# Design review: a minibinder for ferrous iron transport protein B

The binder covers a patch of *Longibaculum muris* ferrous iron transport protein B made up of an exposed strand near the end of the chain shown, neighbouring helices, and loops carrying lysine and arginine. The starting design, an 82-residue minibinder, pairs its first strand with that exposed strand and rests two helices on the surface nearby. All structures and binding outcomes here are computed predictions, not measurements.

Target sequence: MNPHEHHCQVIAIVGYPQTGKKTIIHYLSSLHPQDQFIPFHVTPDNYNNIAKMISSFHCHQIVIVCYAGQFKRDLKLFTHIHPYFQNIIVCLNFMDQAYLQQIDIPLYPLAQFLQVPLITTIAHQHKGLSLLEFCLYHRKRPTIEKSQ

Starting binder: MKIEKYIIKYDDEIKGYLYIFRDDKNDSIFIAILKDLDGEDLMIVDSKGNVFVADSQRIKLIEFLDKIKMPQSEFVDEILKL

Each variant is built on the baseline, meaning the best design so far. Changes are always in the binder, and every residue mentioned with a number of 95 or above belongs to the target.

## 1. E63R

E63, in the binder's first helix, packs against target K127 and forms a salt bridge with it. Relative to the baseline, E63R is predicted to weaken the association. Arginine still reaches K127 but puts like charges together, probably turning attraction into repulsion.

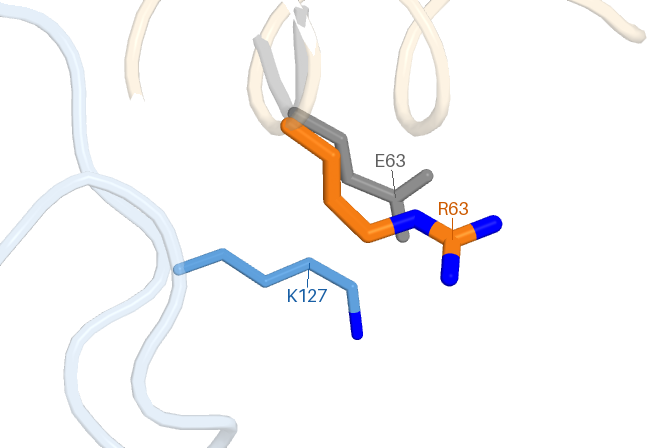
E63R beside target K127, with the old side chain in gray, the new one in orange and the target in blue. Throughout, dashed lines are the polar contacts of just the one model drawn; the description keeps to bonds found in a majority of the models.

## 2. V76Y

V76, in the second helix, rests on target Y108. In the model, V76Y seems to disfavor complex formation. Tyrosine also contacts Y108, so no lost contact explains the result; its ring may be too bulky here.

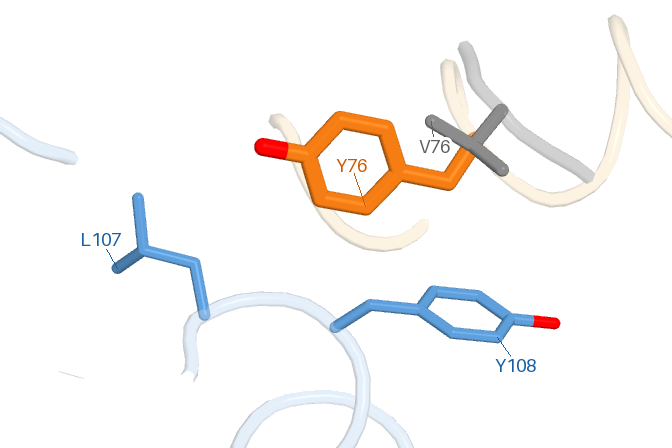
V76Y with target L107 and Y108.

## 3. R58K/I59Q/L65F/L80N

In the first helix, R58 lies against target Y99, I59 against Y99, I122 and K127, and L65 grazes L131. L80, in the second helix, grazes Y108. The expectation is that these changes together leave binding unchanged. The new side chains keep the same partners, and Q59 hydrogen-bonds to K127, which may offset the loss of hydrophobic surface. The baseline stays.

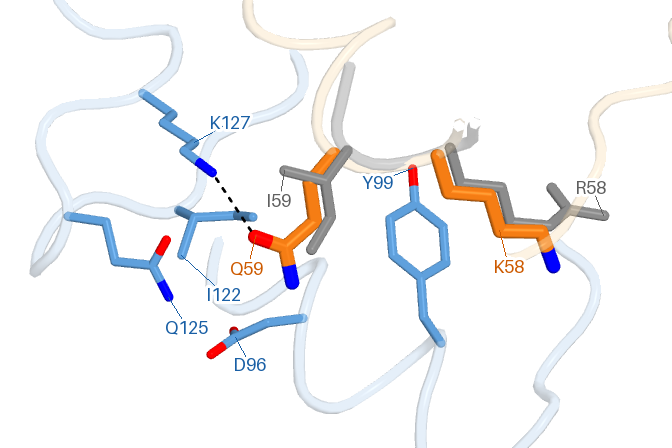
R58K and I59Q with target D96, Y99, I122, Q125 and K127.

## 4. E63Y

This change replaces the glutamate paired with target K127 by an uncharged aromatic residue. E63Y is predicted to weaken binding. Tyrosine finds no stable partner, and the binder's E78 loses its salt bridge to target R141. Both replacements at 63 do worse, suggesting that the negative charge itself is useful.

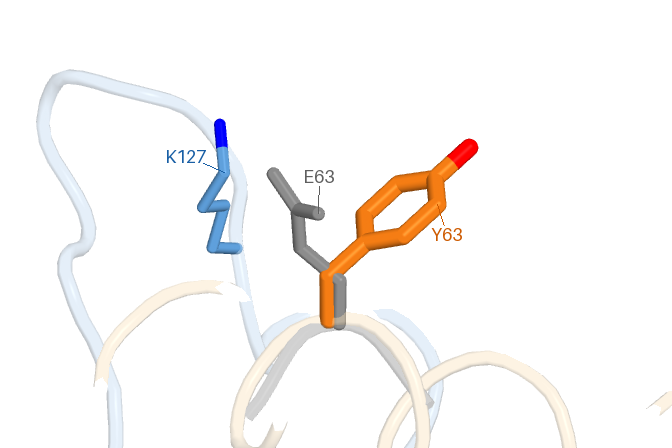
E63Y near target K127.

## 5. D66E

D66, in the first helix, hydrogen-bonds to the backbone of target G128, S130 and L131. For D66E, the computed result is parity with the baseline, which is retained. The longer acid bonds to the backbone of G128, L129 and S130, and to the S130 side chain, so it plausibly does the same job. Some packing elsewhere and the E78–R141 salt bridge disappear with no evident net cost.

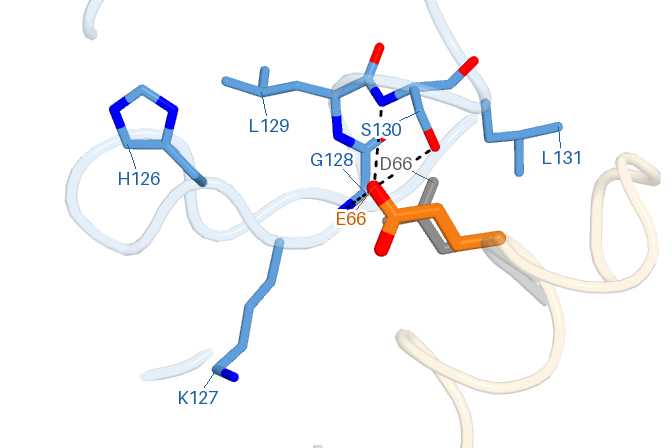
D66E against target residues H126 to L131.

## 6. Y6S/I68W/K69V/E74Q

Y6, on the first strand, lies across target I144, E145 and K146. I68 contacts P142, K69 hydrogen-bonds to S130 and touches F134, and E74 brushes P117. The predicted consequence for complex formation is a large loss. The variant has no reliable placement on the target. Removing the Y6 ring or crowding P142 with tryptophan could be responsible, but the changes cannot be separated.

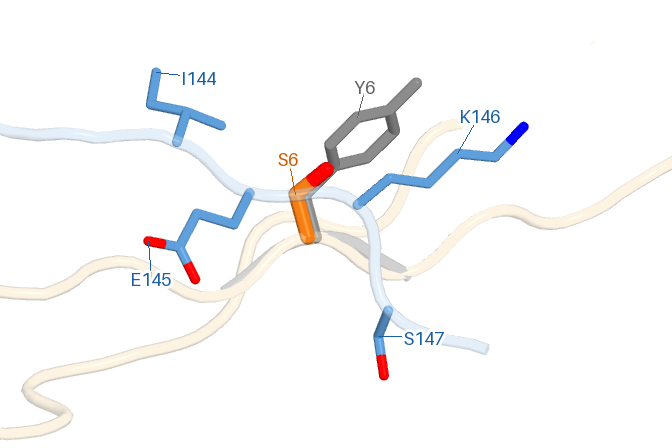
Y6S with target I144 to S147, the variant overlaid on the earlier design's pose.

## 7. Y10F

Y10, on the first strand, sits against target K140, R141 and P142. Relative to the baseline, Y10F is predicted to strengthen the association. Phenylalanine keeps those partners and adds F134. Without the hydroxyl, the ring probably settles better against this nonpolar neighbour. Y10F joins the baseline.

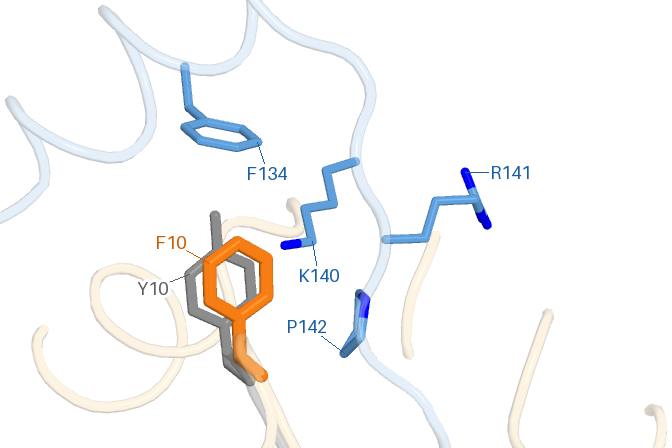
Y10F among target F134, K140, R141 and P142.

## 8. F21Y

F21, on the second strand, has no lasting contact with the target. In the model, F21Y seems to favor complex formation, and it is carried forward. Tyrosine makes no lasting contact either, so any benefit is presumably indirect, perhaps through the binder's fold.

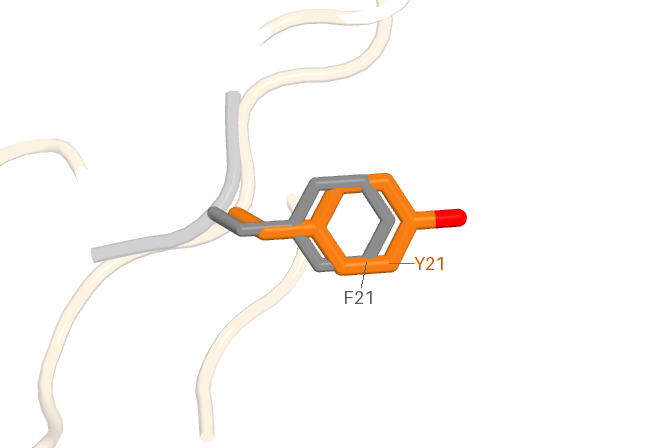
F21Y, with no target residue close enough to be drawn.

## 9. I44K/L65F

I44, on the fourth strand, does not engage the target, and L65 only skims target L131. The expectation is that I44K/L65F strengthens binding, and both changes enter the baseline. K44 also makes no stable contact, and F65 still only skims L131. Elsewhere, binder L80 settles onto Y108 while L82 loses its packing on I144. These shifts do not clearly explain the gain or assign it to either change.

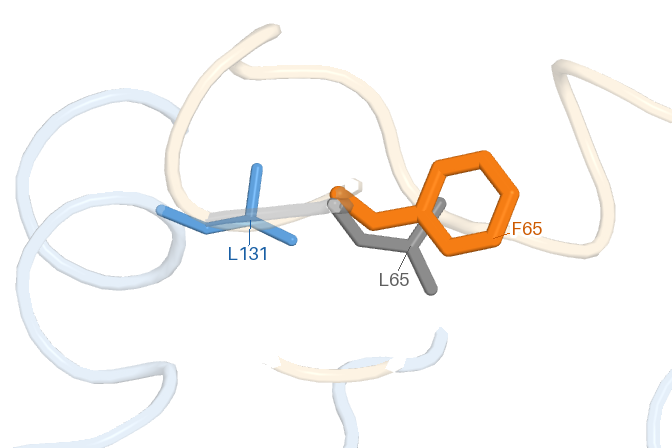
L65F near target L131.

## 10. F30L/D55P/F65L/K69G

F30, on the third strand, and D55, in the first helix, have no stable target contacts. F65 grazes target L131, and K69, in the loop between the helices, hydrogen-bonds to S130 and touches F134. This combination is predicted to strengthen binding and becomes the baseline, returning position 65 to leucine.

L30 and P55 remain out of contact, L65 grazes L131, and G69 only brushes L131, F134 and K140. The hydrogen bond from 69 to S130 is gone, as is L80's packing on Y108. Glycine might ease the turn and proline might steady the helix, but no single change can be credited.

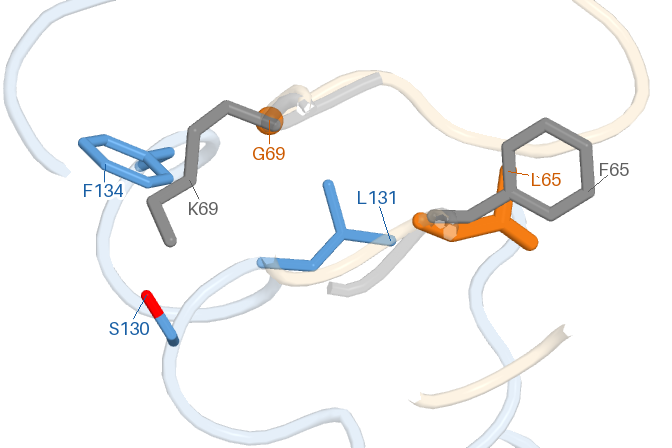
K69G and F65L with target S130, L131 and F134.

## 11. L82V

L82, the binder's last residue, rests on target I144 in the current baseline. For L82V, the computed result is parity, so leucine stays. The shorter valine hardly reaches I144, suggesting that this contact contributes little.

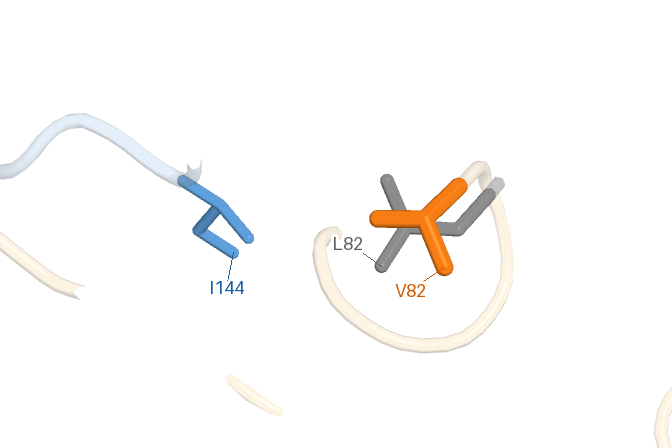
L82V beside target I144.

## 12. D66Y

D66 still holds the backbone of target G128, S130 and L131. The predicted consequence of D66Y is a large loss, with no dependable bound arrangement. Since glutamate is tolerated, the site probably needs a carboxylate to accept hydrogen bonds from backbone amides. Tyrosine is a poor substitute and may also clash.

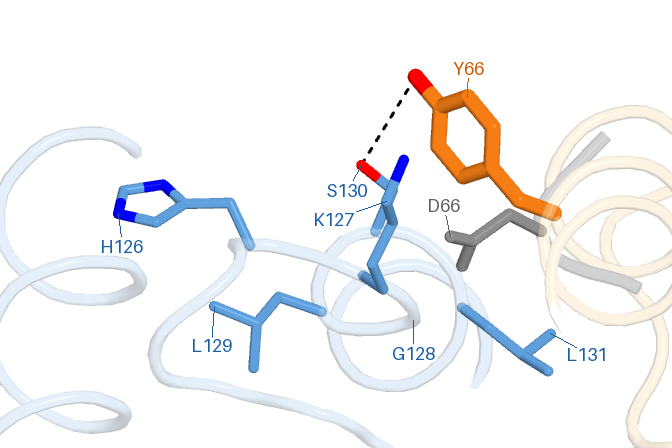
D66Y against target residues H126 to L131.

## 13. E4A

E4, on the first strand, packs against target K146 and forms a salt bridge with it. E4A is predicted not to alter the association, and is not adopted. Alanine makes only a glancing contact with K146, so this charge pair appears dispensable, perhaps because water competes for it.

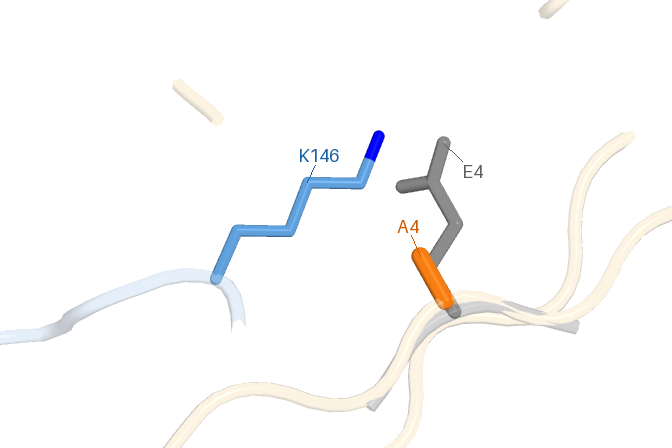
E4A beside target K146.

## 14. D11E/D66E/E74P/V76I

Loop residue D11 forms a salt bridge with target K140, and D66 binds the backbone around G128. In the second helix, E74 brushes P117 and V76 rests on Y108. In the model, these changes seem to leave complex formation unaffected, and the baseline stands.

E11 touches K140 without the salt bridge, E66 bonds to G128, L129 and S130, P74 makes no stable contact, and I76 stays on Y108. Binder Q72 gains packing on L107, while I62 loses it on Y99 and D77 on Y108. The gains and losses may roughly cancel.

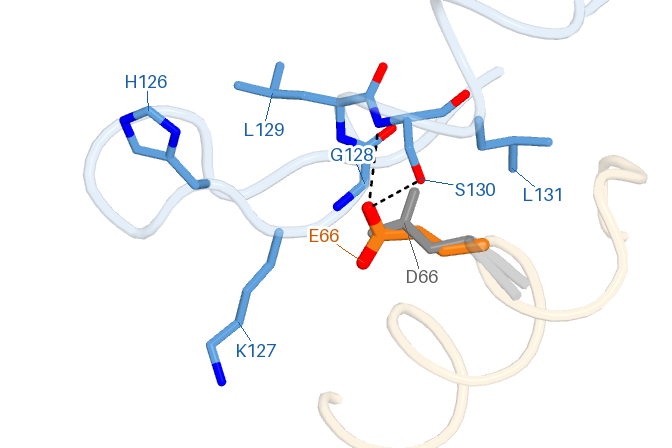
D66E with target residues H126 to L131.

## 15. P71D

P71, in the loop between the helices, nestles against target I119, L131 and C135. The expectation is that P71D weakens binding. Aspartate retains only I119. A charged group probably suits this hydrophobic patch poorly, and the loop also loses proline's rigidity.

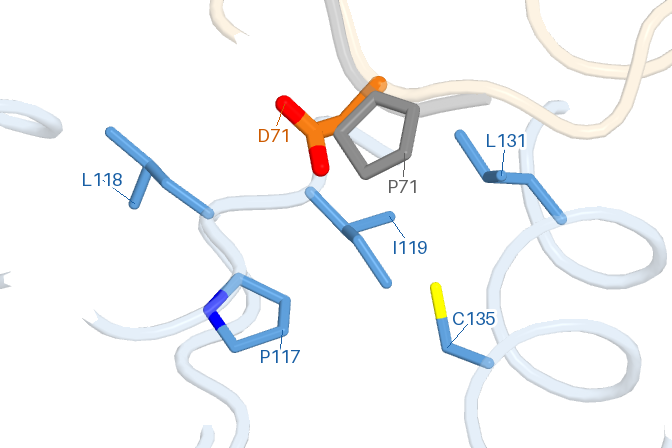
P71D with target P117, L118, I119, L131 and C135.

## 16. R58D/E78I

R58 lies against target Y99, and E78, in the second helix, forms a salt bridge with R141. R58D/E78I is predicted to weaken binding. D58 still contacts Y99, I78 only grazes I144, and binder L80 regains Y108. The lost salt bridge may matter, although variant 5 loses it without a net penalty. Aspartate may also suit the Y99 ring less well than a long, positive side chain. Neither change is isolated.

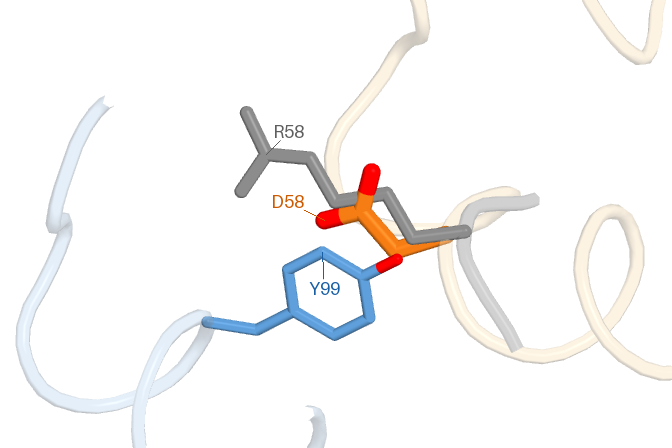
R58D beside target Y99.

## The resulting design

The best design is variant 10, which carries Y10F/F21Y/F30L/I44K/D55P/K69G relative to the start. Its predicted binding is far better than the starting design's, and its interface is modelled with confidence.

Final binder: MKIEKYIIKFDDEIKGYLYIYRDDKNDSILIAILKDLDGEDLMKVDSKGNVFVAPSQRIKLIEFLDKIGMPQSEFVDEILKL

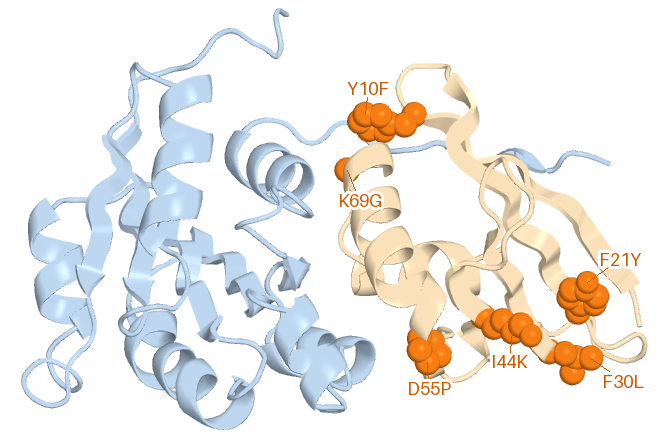
The final complex, with the target in pale blue, the binder in pale orange and side chains that differ from the start as orange spheres.

## What this target wants

The predictions favor a binder that pairs backbone to backbone with target T143, E145 and S147, here through K9, I7 and K5. Along that strand, phenylalanine is preferred to tyrosine at 10, facing F134 and P142. Y6 also covers the target strand, though it is never changed alone.

The first helix does best with acids at two positions: aspartate or glutamate at 66 for the G128–L131 backbone, and glutamate at 63 for K127. Nonpolar packing completes the modelled interface, with I59 and I62 near Y99 and I122, proline at 71 against I119, L131 and C135, and a compact aliphatic residue at 76 on Y108. Positions 4 and 82 look more forgiving, and changes outside the interface, such as F21Y, can help.

The predictions argue against arginine at 63, tyrosine at 63, 66 or 76, and aspartate at 71. The combinations Y6S/I68W/K69V/E74Q and R58D/E78I are also disfavored, though the responsible changes remain unknown.